# Reading a Nanobody Interface on a Small Carrier Domain, One Mutation at a Time

The target is a carrier domain-containing protein from Devosia, a small helical domain. Carrier domains typically hold a conserved serine that receives a phosphopantetheine arm. The site considered here, on helices and a neighboring loop, poses a mixed chemical problem. Polar groups such as Asp34, Ser35 and Asn52 sit close to greasy ones such as Met39, Val42 and Ile58, so a binder has to satisfy both kinds of surface within a small area.

Target sequence: MSLDERACVIVGEALNCPGAIAIGADMSSVAAWDSLGHMAIVAGIENELGRNLTAEQIASITSVRRVAELLGG

The binder is a nanobody, a single antibody domain that reaches its target mainly through three variable loops, CDR1, CDR2 and CDR3. Residues in both chains are numbered sequentially from the first one shown.

Starting nanobody: QVQLVESGGGSVQAGGSLRLSCAASGYTSGIEENGWFRQAPGKEREGVAALKRSDGSTYYADSVKGRFTVSLDNAKNTVYLQMNSLKPEDTALYYCAALVSLGSGGYGGSYSLYWGQGTQVTVSA

A model of the two together, with the target as the first chain:
């Protein structure tokens, strides 16, 4: 599974929108991406990586493509 | 660092109510958001509710809207999840979470996500 595909899965599961999240989606295009959604996405990324994100990384999570970048290290 | 301790879990019949508590200690002045998550056996962990401390805004998963309420007692640094009209599908291990600002605030500031150990909620038919 590519990093792009993995990012879509992580965000879709976090927002309770499985299968509905495209790589081009972001906070402005997805209504479910609210404060709860953002926290859930951070949790999903940290679980996938097995480590904590930095504060700068957490603040930067505004698009699915950024999630894919974070998964790649 | 922040420590989070959940309590209030237990077993209830469908239609019943429970109130979960999440007591925060340590660097609590930096907590910006509190959240409740749950994980049922064989399922992915899901977000249930969140509260933004700056303005008191609350957020809920669609599956719990109208039934669950998140609230904060600032004086006790304790976040609550009032769960009403409980259903068997609400059965899960419930975790509280806190998003904590670790210093400079706002401008490229440091954040960490902290988790409690979880408290079990079991709803029988």

Everything below is computed, not measured: a structure prediction model scores each interface, and that score, not a laboratory assay, settles each outcome. The starting nanobody has no reliably predicted placement on the target. It serves as the first template, and each design changes the current template.

**Design 1.** Asparagine replaces Ala50 in CDR2. The predicted verdict on this mutation is improved binding, by a plain margin, and it becomes the template. Asn50 hydrogen-bonds to the target's Ser35 and rests against Ser35 and Leu36. The starting placement is too uncertain for a contact-by-contact comparison, but a likely reason is that asparagine brings a polar group that alanine lacks to a polar serine.

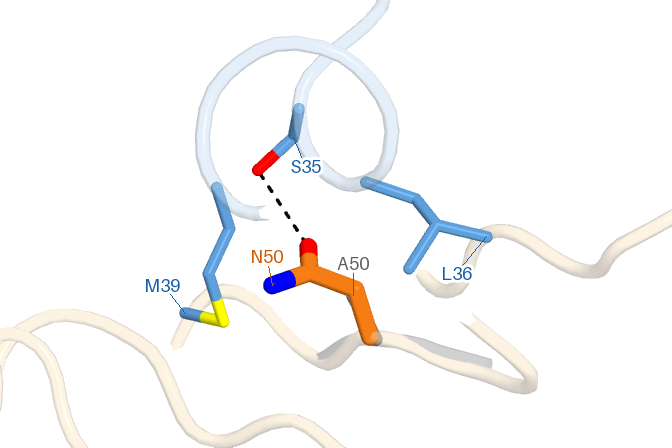
Asparagine in place of the binder's Ala50, beside target residues Ser35, Leu36 and Met39; the old side chain is gray, the new one orange and the target's residues blue. Here and below, any dashes link polar atoms that lie close in one sampled model; some don't hold up in repeat predictions, and the text doesn't count them.

**Design 2.** Alanine replaces Tyr59 in CDR2, and tyrosine replaces Ser110 in CDR3. The binder bearing both mutations is predicted to underperform the template, which stays in place. In the template, Tyr59 lies against the target's Asp34 and Ser35, while Ser110 only grazes Ala55. The new placement is uncertain. Losing the broad aromatic ring at 59 may contribute, but the bulkier residue at 110 could matter too, and the pair cannot be separated.

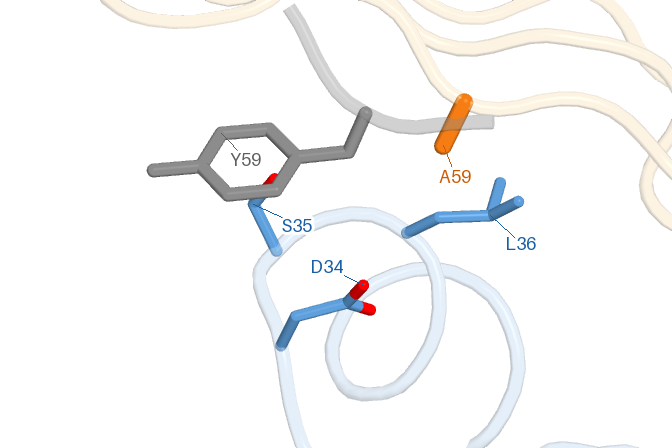
Alanine in place of the binder's Tyr59, near target residues Asp34, Ser35 and Leu36.

**Design 3.** Arginine replaces Lys52 and tryptophan replaces Tyr59, both in CDR2. Engineered into the template, the two mutations are predicted to loosen binding to the target by a large margin, so the template stands. Before the change, Lys52 sits against Ser35 and Tyr59 covers Asp34 and Ser35. Afterward, no dependable placement remains. Arginine keeps the positive charge and tryptophan keeps an aromatic ring, so the larger size of both side chains is a plausible problem.

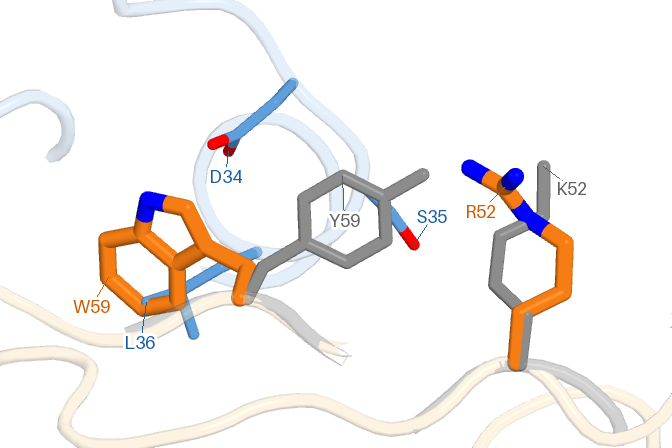
Tryptophan in place of the binder's Tyr59 and arginine in place of Lys52, laid onto the earlier design's pose near target residues Asp34, Ser35 and Leu36.

**Design 4.** Arginine replaces Tyr59 in CDR2, and phenylalanine replaces Tyr111 in CDR3. Predicted affinity after these mutations stands below that of the template, which is kept. Tyr59 contacts Asp34 and Ser35; Tyr111 has only light contact with Thr54, Ala55 and Ile58. The variant's placement is unreliable. An arginine might be expected to suit Asp34, yet its charge does not rescue the pair, perhaps because the aromatic surface at 59 is gone.

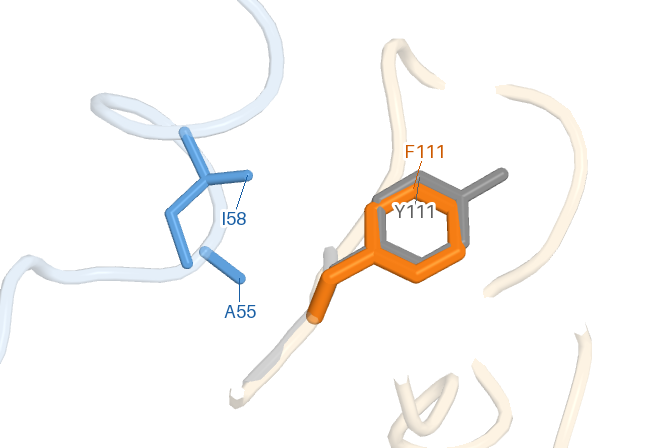
Phenylalanine in place of the binder's Tyr111, near target residues Ala55 and Ile58.

**Design 5.** Glutamine replaces Lys52 in CDR2, and isoleucine replaces Leu113 in CDR3. For this variant, binding to the target probably deteriorates, according to the model, and the template does not change. Lys52 had rested on Ser35, and Leu113 had nestled among Met39, Val42 and Ala43. Neither contact can be traced with confidence afterward. Glutamine removes a positive charge, while isoleucine keeps the greasy character but changes its shape; either could be responsible.

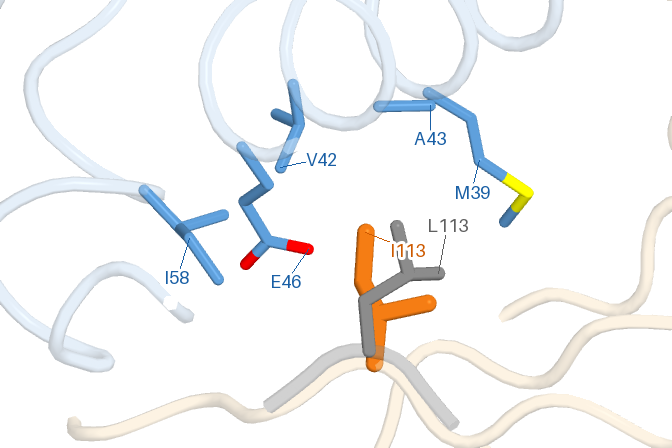
Isoleucine in place of the binder's Leu113, near target residues Met39, Val42, Ala43, Glu46 and Ile58.

**Design 6.** Serine replaces Tyr111 and arginine replaces Ser112, neighbors in CDR3. The predicted verdict on the pair is greatly improved binding, and it becomes the new template. Ser111 keeps a light touch on Ala55 and Ile58, without the earlier one on Thr54. Arg112 now hydrogen-bonds to the backbone of Leu53, where Ser112 had only brushed Ile58, and the binder's Leu99 gains contact with Met39. The longer, polar arginine probably helps by reaching that backbone, though the two mutations are not tested apart.

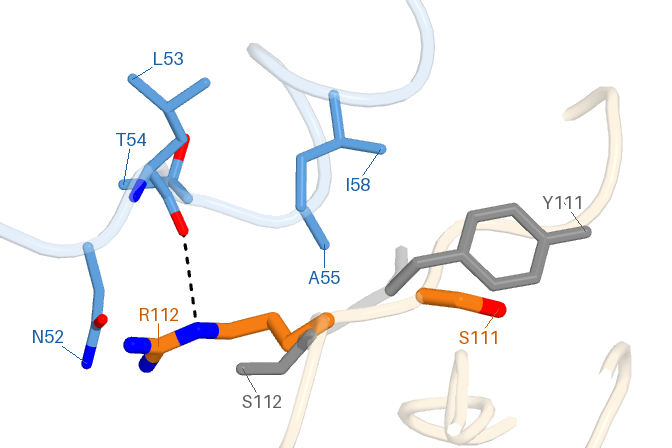
Arginine in place of the binder's Ser112 and serine in place of Tyr111, near target residues Asn52, Leu53, Thr54, Ala55 and Ile58.

**Design 7.** Asparagine replaces Gly109 and glycine replaces Ser110, again in CDR3. The binder bearing both mutations is predicted to outperform the template by a plain margin, and it takes over that role. Position 109 has no lasting contact with the target before or after, and position 110 makes the same slight contact with Ala55 either way. The contacts therefore do not explain the gain.

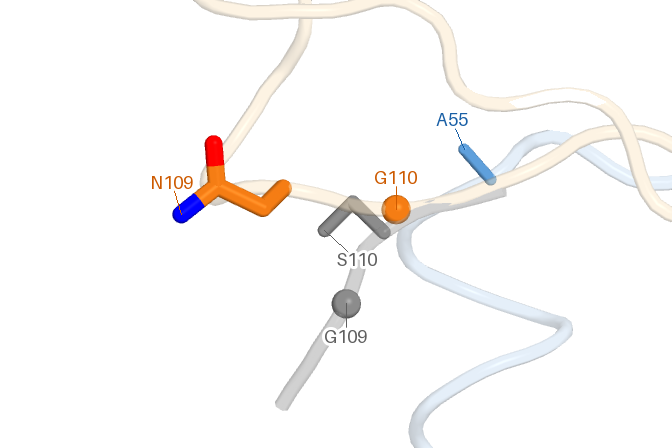
Glycine in place of the binder's Ser110 and asparagine in place of Gly109, near target residue Ala55.

**Design 8.** Leucine replaces Gly35 in CDR1, and glutamate replaces Tyr59 in CDR2. Engineered into the template, these mutations are predicted to loosen binding to the target severely, and the template remains. Gly35 only skims Met39, while Tyr59 lies over Asp34 and Ser35. The variant has no trustworthy placement. Glutamate would put a negative charge near the target's negative Asp34, a likely source of repulsion, though the added bulk at 35 may also hurt.

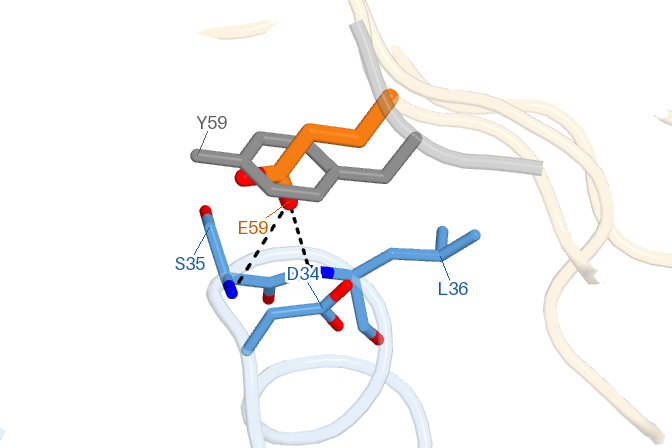
Glutamate in place of the binder's Tyr59, near target residues Asp34, Ser35 and Leu36.

**Design 9.** Proline replaces Gly35 in CDR1, with no other change. Predicted affinity stands far below that of the template, which is retained. Gly35 has only a faint contact with Met39, so little direct binding surface is at stake. With the placement now uncertain, a reasonable inference is that rigid proline disturbs a spot where the chain needs glycine's freedom or small size.

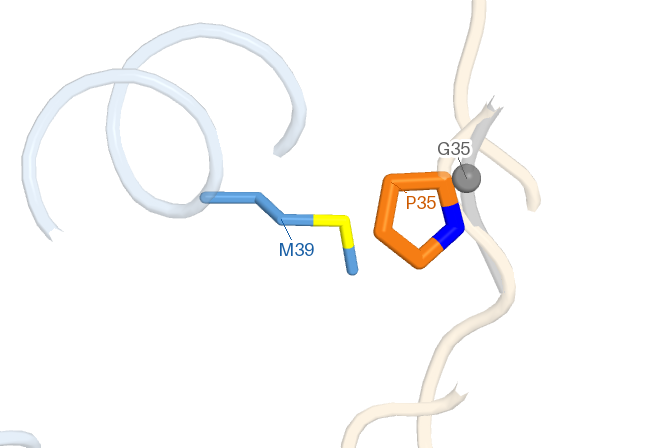
Proline in place of the binder's Gly35, laid onto the earlier design's pose near target residue Met39.

**Design 10.** Tryptophan replaces Gly110 and valine replaces Leu113, both in CDR3. For this variant, predicted binding to the target probably deteriorates, and by a large margin; the template carries on. Gly110 slightly touches Ala55, and Leu113 fills the space around Met39, Val42 and Ala43. Neither contact survives in a reliable form. Tryptophan adds great bulk and valine is smaller than leucine, so a clash, a lost greasy contact or both could be involved.

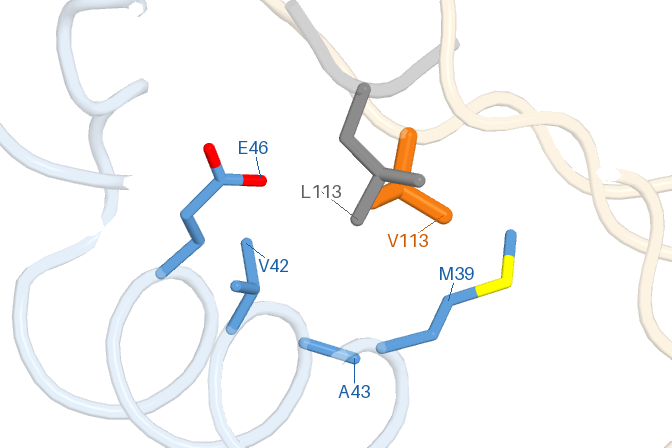
Valine in place of the binder's Leu113, near target residues Met39, Val42, Ala43 and Glu46.

**Design 11.** Alanine replaces Asn50 in CDR2, and glutamate replaces Ser111 in CDR3. The predicted verdict on the pair is strongly reduced binding, leaving the template as it was. Ala50 still meets Leu36 but loses the hydrogen bond and contact with Ser35. Glu111 settles against Ala55, yet Lys52 leaves Ser35 and Leu99 leaves Met39. The lost polar partner for Ser35 probably contributes, alongside any effect of the new negative charge.

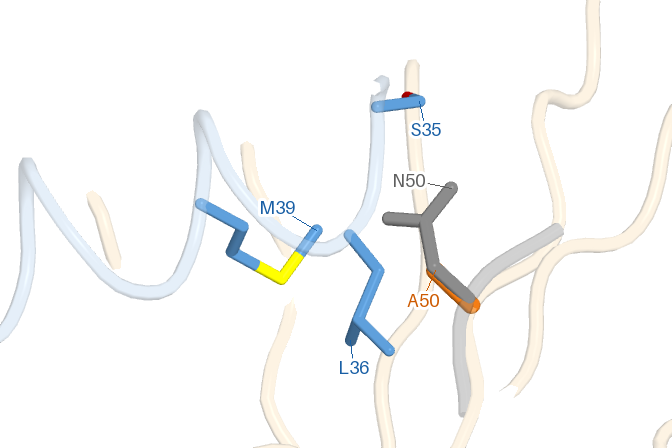
Alanine in place of the binder's Asn50, near target residues Ser35, Leu36 and Met39.

**Design 12.** Lysine replaces both Leu99 and Arg112 in CDR3. The binder bearing these mutations is predicted to fall far short of the template, which holds its place. Leu99 had covered Met39, and Arg112 had lightly touched Asn52, Leu53, Ala55 and Ile58. The new placement is not dependable. A charged lysine is a poor match for greasy Met39, which may be part of the loss; lysine at 112 at least preserves the charge.

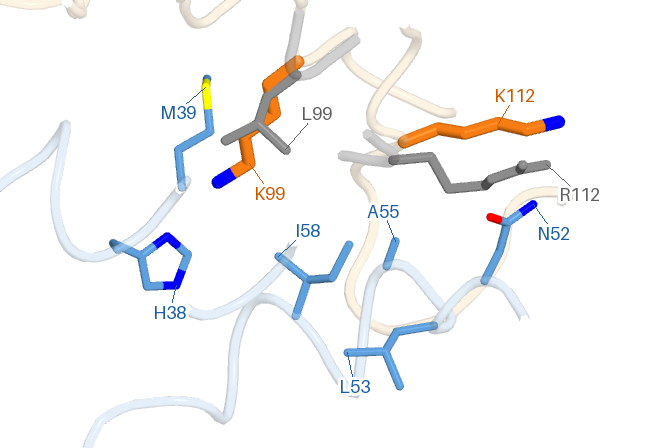
Lysine in place of the binder's Arg112 and Leu99, laid onto the earlier design's pose near target residues His38, Met39, Asn52, Leu53, Ala55 and Ile58.

**Design 13.** Isoleucine replaces Leu113 in CDR3, this time alone. Engineered into the template, the mutation is predicted to loosen binding to the target by a large margin, so the template persists. Ile113 keeps Val42 but gives up Met39 and Ala43, while Asn50 loses its contact with Ser35 and Leu99 its contact with Met39. Both side chains are greasy and similar in size, so leucine's shape is the likely difference.

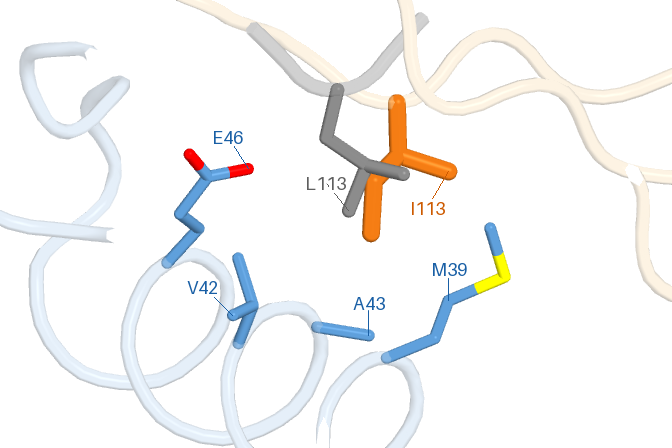
Isoleucine in place of the binder's Leu113, near target residues Met39, Val42, Ala43 and Glu46.

**Design 14.** Alanine replaces Asn50 in CDR2, and serine replaces Arg112 in CDR3. Predicted affinity after these mutations stands below that of the template, which stays. Ala50 keeps Leu36 but not Ser35, and Lys52 also comes away from Ser35. Ser112 rests on Ala55, but no longer reaches Asn52, Leu53 or Ile58. Losing polar side chains at both positions is a sensible explanation, without showing which loss costs more.

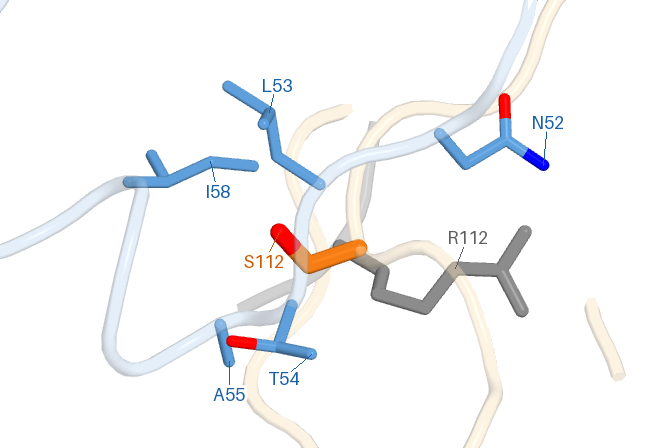
Serine in place of the binder's Arg112, near target residues Asn52, Leu53, Thr54, Ala55 and Ile58.

**Design 15.** Histidine replaces Asn50 and asparagine replaces Lys52, both in CDR2. For this variant, the model expects binding to the target to deteriorate greatly, and the template is unchanged. Asn50 had bonded to Ser35 and Lys52 had lain against it; neither replacement has a certain contact. Histidine is polar but bulkier than asparagine, and the mutation at 52 removes a positive charge. Either may be at fault.

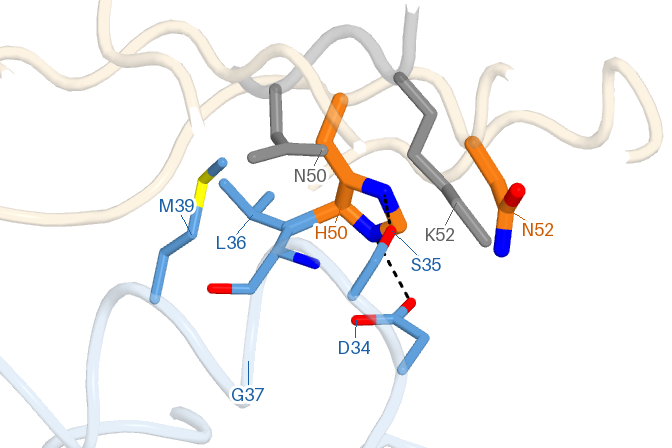
Histidine in place of the binder's Asn50 and asparagine in place of Lys52, near target residues Asp34, Ser35, Leu36, Gly37 and Met39.

**Design 16.** Aspartate replaces Glu33 in CDR1, and glutamine replaces Leu102 in CDR3. The predicted verdict on the pair is improved binding, by a plain margin, and it becomes the template. The contacts do not explain why. Glu33 had hydrogen-bonded to Ser35, while the shorter Asp33 just reaches Ser35 and Met39. Gln102 stays against Ala55, as Leu102 did. Asn50 even loses its hydrogen bond to Ser35, and Lys52 its contact there.

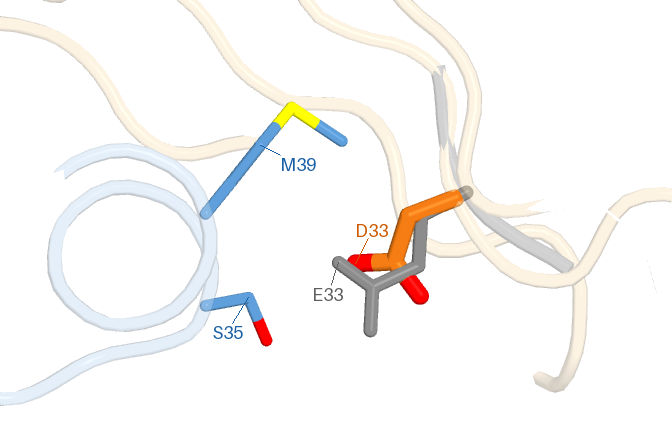
Aspartate in place of the binder's Glu33, near target residues Ser35 and Met39.

That last template is the best design overall, predicted to be far better than the starting nanobody, with a confidently modelled interface.

Final nanobody: QVQLVESGGGSVQAGGSLRLSCAASGYTSGIEDNGWFRQAPGKEREGVANLKRSDGSTYYADSVKGRFTVSLDNAKNTVYLQMNSLKPEDTALYYCAALVSQGSGGYGNGSRLYWGQGTQVTVSA

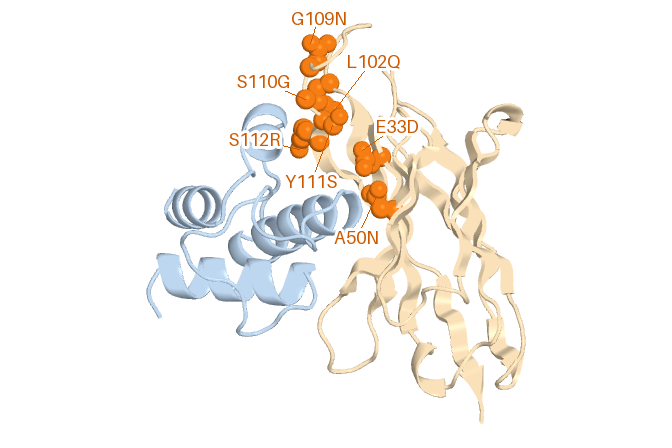
The whole final complex, with the target in pale blue, the binder in pale orange and the side chains that differ from the start as orange spheres.

## What this target wants from a binder

The predictions favor a greasy center built on leucine at 113, which meets Met39, Val42 and Ala43. Isoleucine alone is costly there, and valine fares badly in a pair. Leu99 adds cover for Met39, and the framework residues Phe37 and Trp115 support the same patch; lysine at 99 is best avoided, though it was tested only alongside another mutation.

Around Ser35, the predictions favor asparagine at 50, which beats alanine when tested alone. Its hydrogen bond is not essential, since the final design lacks it but keeps the contact. Tyrosine at 59 suits Asp34 and Ser35: alanine, tryptophan, arginine and glutamate all appear in weaker designs, though always with a second mutation. Lysine at 52 is also the safer choice, on similarly paired evidence.

Near Ala55, arginine at 112 looks better than serine or lysine, and a small residue at 110 looks better than tyrosine or tryptophan, again from combined mutations. Serine at 111 and glutamine at 102 belong to successful pairs, so their own shares are unknown. Glycine at 35 should stay: proline alone is predicted to be very damaging.